Side-chain substitutions in a minibinder against an actinomycete thioredoxin

An arginine on a surface loop gives this site on an actinomycete thioredoxin a distinctive positive charge, next to a strand whose backbone is available for pairing. The binder is a 74-residue minibinder. All structures and effects described here are computed predictions, and none has been tested by experiment.

Target sequence: MTTSDIVTCPDCGQKNRVPADASGTPRCGKCQTDLPWITTATDDDFDAIATHASLPVLVDLWAPWCGPCRVVEPGVARAAQERAGKLKVVKVNVDEAPQISQRFQARSIPMLVMLRNGNMVSQQVGATPPDQLMAFVDKAL

Starting binder sequence: MSEALNRLYDILREVYDPDNISIVYEVESKTAVVYLGLGEDADVIELTPEELEKVEKFSEEEVEELKEIVKELQ

Predicted structure:
Amino acid sequence: MTTSDIVTCPDCGQKNRVPADASGTPRCGKCQTDLPWITTATDDDFDAIATHASLPVLVDLWAPWCGPCRVVEPGVARAAQERAGKLKVVKVNVDEAPQISQRFQARSIPMLVMLRNGNMVSQQVGATPPDQLMAFVDKAL
Amino acid sequence: MSEALNRLYDILREVYDPDNISIVYEVESKTAVVYLGLGEDADVIELTPEELEKVEKFSEEEVEELKEIVKELQ
């Protein structure tokens, strides 16, 4: 059983259901534009959603108690939008994902990880404004 | 290398506004870049793998020296 997200097409407004572990790149069923892809994962489904994803994955490790995590959110949204078709964003609440947190040694958050073919290629900790976040993502695409 | 990254971040946020700190680590090259400040005015410090490994093992005196250097960048 897989979770799904509802994505409103930025070009035509059509609502699209995108399974969290879908293969390939999600596209609008009406106008075929690439859709921004942000989903969530926990310890139980991280491999299916992130590790085995065919696209490069930006993992956003965050928590509700993390003040600087708010600095990261606009850039994460921008990356999903502007790199639609080329990037999958997977958000992980570390309070609900101790194994993922241990895997990436996420002692300090916010933490960003780029995965390619399930392997970490870069890691970033700290407050990341949108332009810096885009550069971080683009180096790993 | 995540341990070095975490320790470096912990040291820096004791003396620099954490909303203006980030550290980027590249796995293949094993290098890191520290950004202190935002945008084009940020102080950018590149660290070799050897320098990162040293951070993991910093003495109290080395930590305090780093903190004093960082305070002067504000």

In the starting model, the binder's first strand and the loop after it (Ile21 to Val27) form backbone hydrogen bonds with target Ala127, Val125, Gln123 and Val121. The binder's first helix lies alongside, with Asp10 in a salt bridge to that arginine, target Arg107. Each round makes substitutions in the baseline, meaning the best design so far, and is compared with it.

Round 1 introduces V27T. Binder Val27 rests against target Met120 and Val121 and shares backbone hydrogen bonding with Val121. Binding is predicted to be impaired, and the baseline stands. Thr27 keeps these contacts and adds hydrogen bonds to the backbone of both residues. Threonine is shaped like valine but has a hydroxyl in place of a methyl, so the new bonds probably do not repay the cost of taking a polar group out of water on this apolar patch.

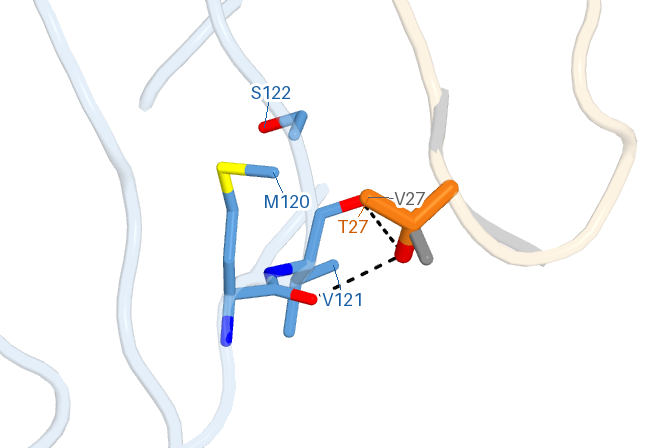
V27T beside target Met120, Val121 and Ser122, with the old side chain gray, the new one orange and target residues blue. Throughout, dashed lines are the polar contacts of just the one model drawn; some don't hold up in repeat predictions, and the text doesn't count them.

Round 2 combines S22I/Y35D. Binder Ser22, in the first strand, touches target Gly126 and hydrogen-bonds to Gln132, which binder Tyr35 contacts from the second strand. With both in place, the target is predicted to be engaged less well, and the pair is dropped. The model gives no reliable arrangement of the complex. Losing both partners of Gln132 is a plausible cause, but the two effects cannot be separated.

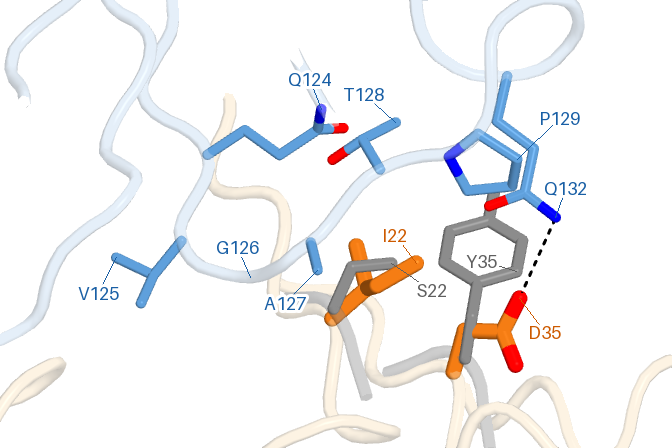
S22I/Y35D with target Gln124 through Pro129 and Gln132.

Round 3 tries V27W, again replacing the valine that meets target Met120 and Val121. The complex is expected to form far less readily, so valine stays. The binder cannot be placed with confidence. An indole ring may be too bulky where the two backbones must lie close together.

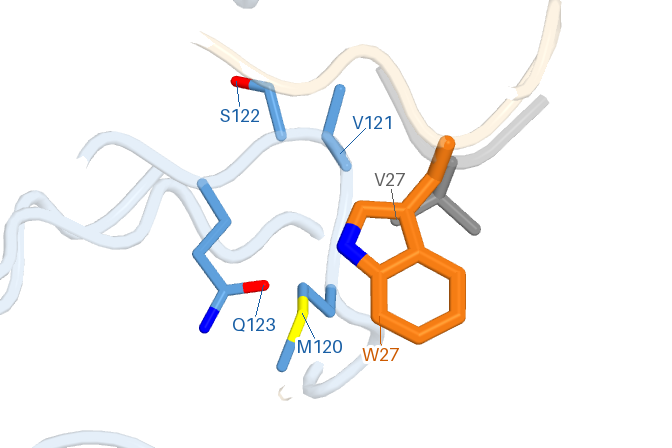
V27W with target Met120 through Gln123.

Round 4 makes V27A, shortening the same side chain beside target Met120 and Val121. Its predicted effect is to reduce binding, and it is discarded. The docking is again uncertain. Alanine presumably covers too little of the patch, and the three variants together suggest that this position needs both the size and the apolar character of valine.

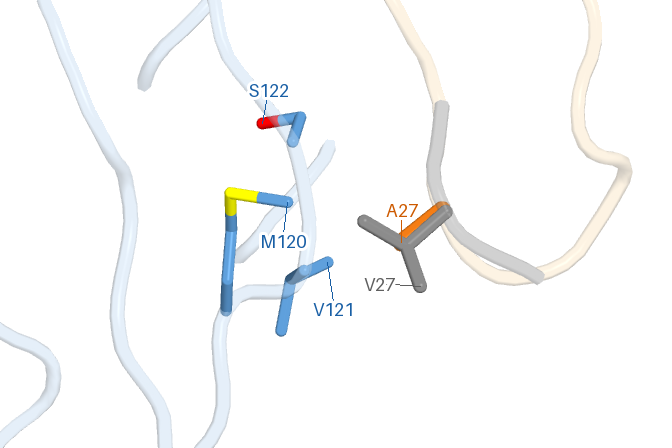
V27A with target Met120, Val121 and Ser122.

Round 5 introduces E28Y in the same binder loop, where Glu28 only grazes target Val121. By prediction it is a large setback, and it is not kept. No dependable model of the complex emerges, and the slight original contact does not explain so large a loss.

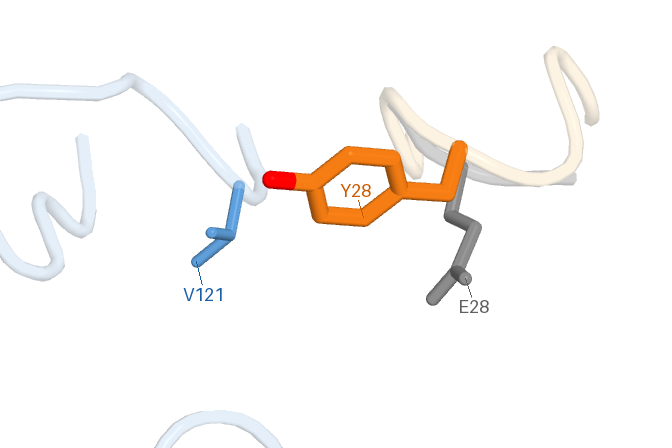
E28Y near target Val121.

Round 6 combines S2W/Y35E. Binder Ser2, just ahead of the first helix, touches target Gln105 and hydrogen-bonds to Gln123, while Tyr35 lies against Gln132. The computed verdict is a large impairment, leaving the baseline unchanged. The binder's position is unresolved. Tryptophan may crowd the space near the two glutamines, or glutamate may be a poor replacement for the ring. Both pairs that put an acid at position 35 fare badly, but neither isolates that change.

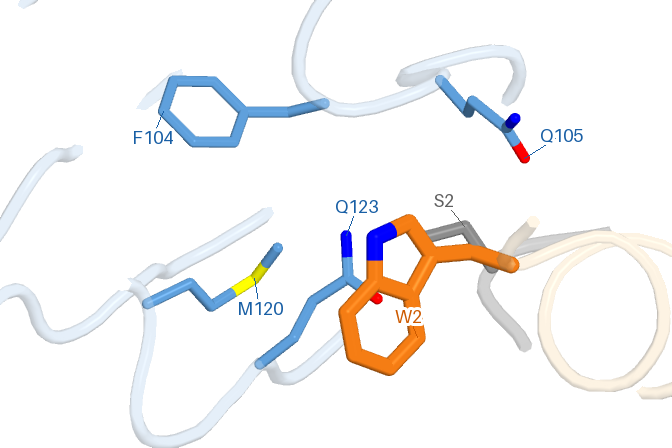
S2W with target Phe104, Gln105, Met120 and Gln123.

Round 7 makes N6E in the first helix. Binder Asn6 hydrogen-bonds to the backbone of target Gln105 and leans on Arg107. Predicted binding is about unchanged, and asparagine is retained. Glu6 still touches Arg107, though without a salt bridge, and now hydrogen-bonds to the backbone and side chain of target Ser108. One polar attachment to this loop seems to have been traded for another of similar worth.

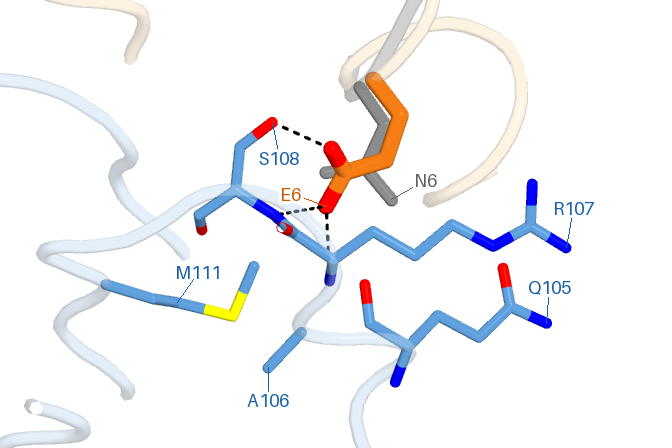
N6E with target Gln105 through Ser108 and Met111.

Round 8 introduces I21L at the start of the first strand, where binder Ile21 meets target Ala127 through backbone hydrogen bonding alone. With I21L in place, the modelled target is engaged far better, and this design becomes the baseline. Leu21 keeps the backbone pairing, and neighbouring Ser22 gains a hydrogen bond to the Ala127 backbone. Since the leucine side chain makes no evident target contact, the benefit is probably indirect. Moving the branch point away from the backbone may let this end of the strand settle more favorably.

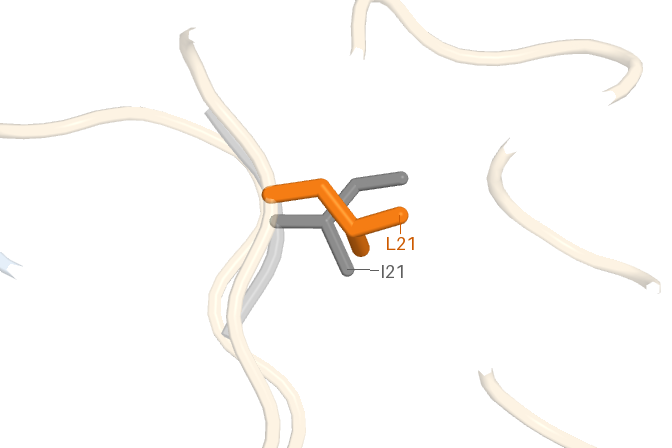
I21L, with no target residue near enough to be drawn.

Round 9 combines D19Y/E26Y. Binder Asp19, in the loop before the first strand, forms a salt bridge with target Arg70, and Glu26, in the strand, lies against target Lys139 and forms another. The complex is predicted to form more readily, and both substitutions are carried forward. Tyr19 sits against target Gly67 and Pro68, and Tyr26 against Ser122 and Lys139. Elsewhere, binder Ser2 and Asp10 lose their hydrogen bonds to target Gln123 and Ser108, and binder Ile23 loses its packing against Val125. Rings covering a proline and the hydrocarbon stem of a lysine may be worth more than exposed salt bridges, which water weakens, although each tyrosine's share is unknown.

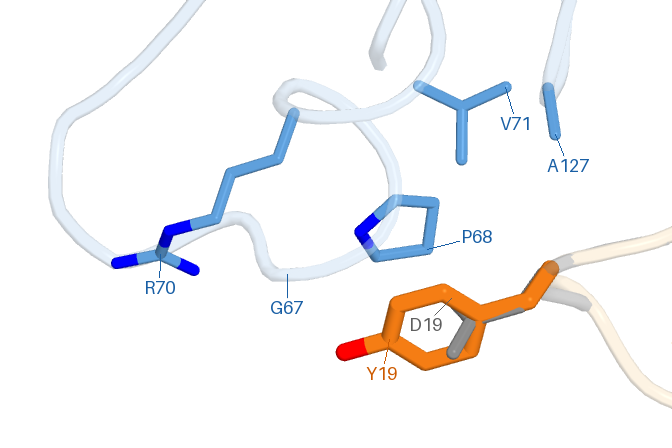
D19Y with target Gly67, Pro68, Arg70, Val71 and Ala127.

Round 10 tries Y19F/D43F. Binder Tyr19 covers target Gly67 and Pro68, whereas Asp43, in the third strand, has no persistent target contact. The pair leaves predicted binding about as it was and is not adopted. Phe19 touches the same residues, and Phe43 stays clear of the target. Binder Ser2, Glu3 and Asp10 regain hydrogen bonds seen in the starting model. The ring at position 19 appears to matter more than its hydroxyl.

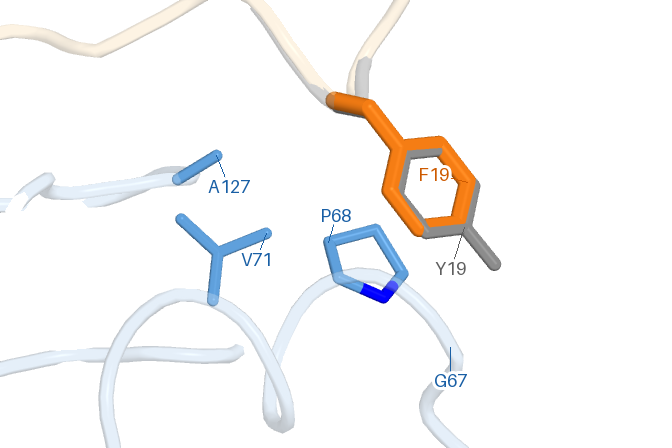
Y19F with target Gly67, Pro68, Val71 and Ala127.

Round 11 combines S22N/Y26I. Binder Ser22 touches target Gly126 and hydrogen-bonds to Ala127 and Gln132, and Tyr26 lies along Ser122 and Lys139. The model makes this a large setback, and the baseline is kept. Asn22 hydrogen-bonds to target Gln124, Thr128 and Gln132 and to the backbone of Val125 and Gly126, while Ile26 merely brushes Val121 and Ser122. The lost cover over Lys139, a larger side chain at position 22, or both could be responsible. Extra hydrogen bonds evidently do not guarantee a better design.

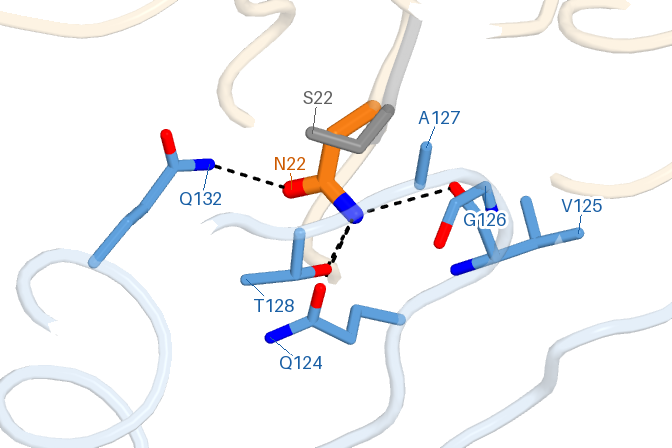
S22N with target Gln124 through Thr128 and Gln132.

Round 12 makes R13Q/S22V. Binder Arg13, in the first helix, has only marginal contact with target Ser108, and Ser22 bonds to Ala127 and Gln132. The predicted verdict is impairment, and neither change is kept. Gln13 is equally marginal. Val22 touches target Gln124, Gly126 and Gln132 without the serine's hydrogen bonds, and binder Leu21 loses its backbone pairing with Ala127. Binder Tyr19 also shifts from target Gly67 toward Val71. Position 22 is the likelier cause, since isoleucine, asparagine and valine are all bulkier than serine and all appear in poorer designs, though never alone.

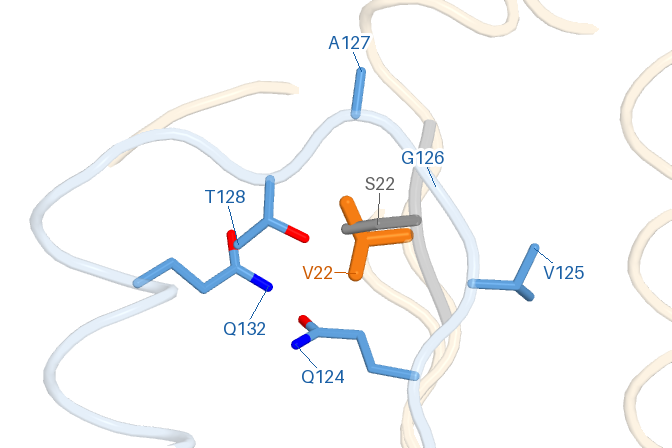
S22V with target Gln124 through Thr128 and Gln132.

Round 13 introduces I23L in the first strand, where binder Ile23 pairs with the backbone of target Val125. Computed binding is essentially unchanged, so isoleucine remains. Leu23 preserves the pairing, which probably depends little on how the side chain branches.

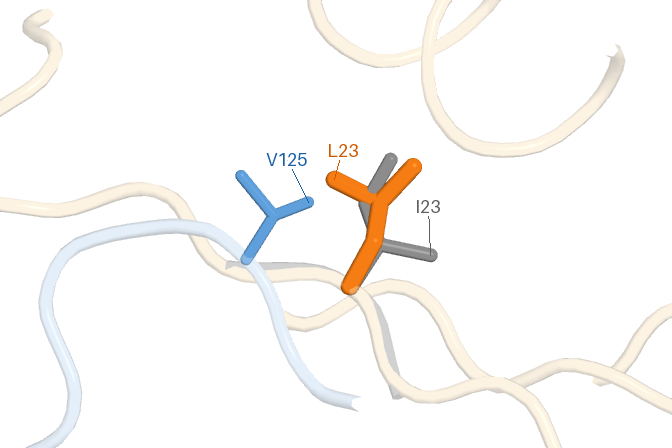
I23L beside target Val125.

Round 14 combines I23V/L38I. Binder Ile23 is paired with target Val125, and Leu38, in a loop, rests on target Pro129. The target is expected to be engaged about as well as by the baseline, which is retained. Val23 and Ile38 keep the respective contacts, suggesting that similar aliphatic residues can serve at both positions. Binder Glu3 loses a salt bridge that it makes with target Arg107 in the baseline, but regains a backbone hydrogen bond to Gln105.

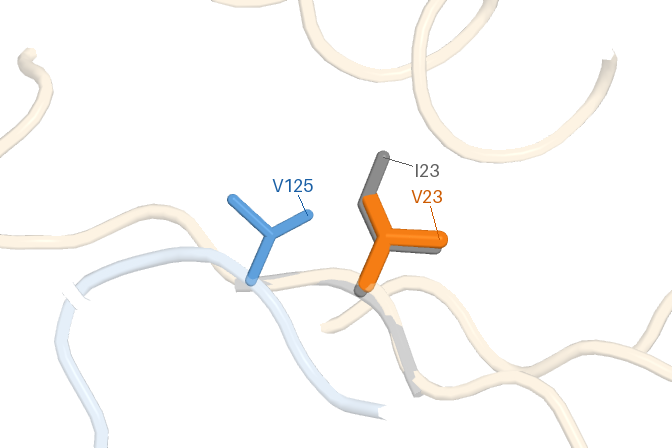
I23V beside target Val125.

Round 15 makes K30G in the second strand, where binder Lys30 has no lasting contact with the target. The complex is predicted to form about as readily, and the substitution is set aside. Gly30 makes no steady contact either. As in several other rounds, binder Ser2 and Glu3 recover hydrogen bonds to target Gln123 and Gln105. Those bonds return in both neutral and poorer variants, so they seem a weak guide to quality.

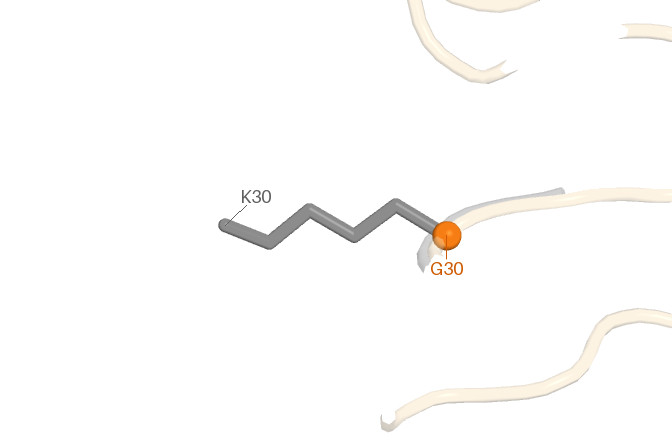
K30G, with no target residue within drawing range.

Round 16 combines N20K/L52I. Binder Asn20, just before the first strand, lightly touches target Ala127, and Leu52, in the second helix, makes no steady target contact. The pair boosts predicted binding and enters the baseline. Lys20 still only skims Ala127, and Ile52 stays off the interface. Binder Met1 gains contacts with target Gln124 and Val125, while Leu5 loses its contact with Val125. A small adjustment of the binder's fold is possible, but the contacts do not clearly explain the gain or assign it to either substitution.

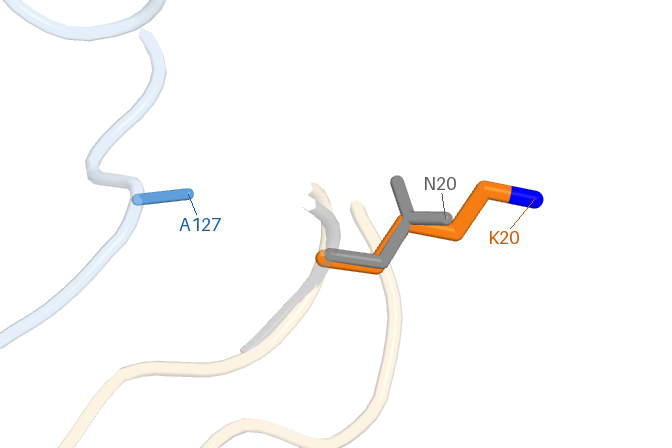
N20K near target Ala127.

The best design overall is that of round 16, which carries D19Y/N20K/I21L/E26Y/L52I. Its interface is modelled with confidence, and it is predicted to bind far better than the starting design.

Final binder sequence: MSEALNRLYDILREVYDPYKLSIVYYVESKTAVVYLGLGEDADVIELTPEEIEKVEKFSEEEVEELKEIVKELQ

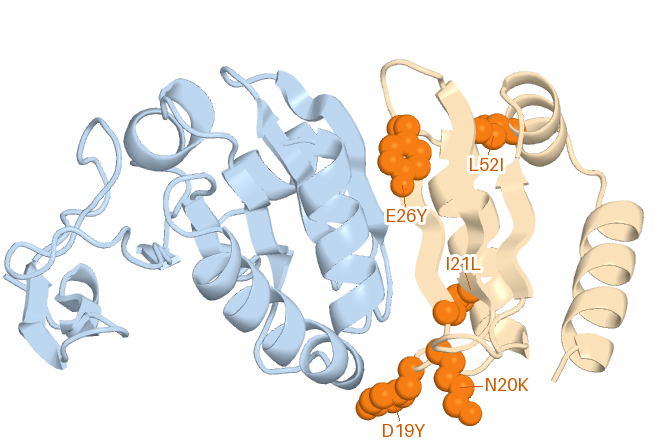
The final complex, with the target pale blue, the binder pale orange and side chains that differ from the start shown as orange spheres.

For this target, the predictions favor a binder whose residues 21, 23, 25 and 27 pair with the backbone of target Ala127, Val125, Gln123 and Val121. Along that stretch they prefer leucine to isoleucine at position 21 and a compact apolar valine at 27, against target Met120 and Val121. A small hydrogen-bonding serine appears to suit position 22, while 23 accepts isoleucine, leucine or valine. Aromatic rings at 19 and 26, over target Pro68 and Lys139, are favored as a pair over the original acids.

Other contacts persist in the best model without having been tested singly. Binder Val24 meets target Gln124 and Phe136, Tyr35 meets Gln132, and an aliphatic residue at 38 meets Pro129. On the helix, Tyr9 covers target Ser108, Val125 and Gly126, and the acids at 3 and 10 face Arg107. Position 6 takes either asparagine or glutamate.

The predictions argue against threonine, alanine or tryptophan at binder position 27 and tyrosine at 28. On the weaker evidence of paired substitutions, they also discourage larger residues at 22, tryptophan at 2, isoleucine at 26 and acids at 35. Overall, they favor side chains that fit closely around intact strand pairing over those that merely add hydrogen bonds.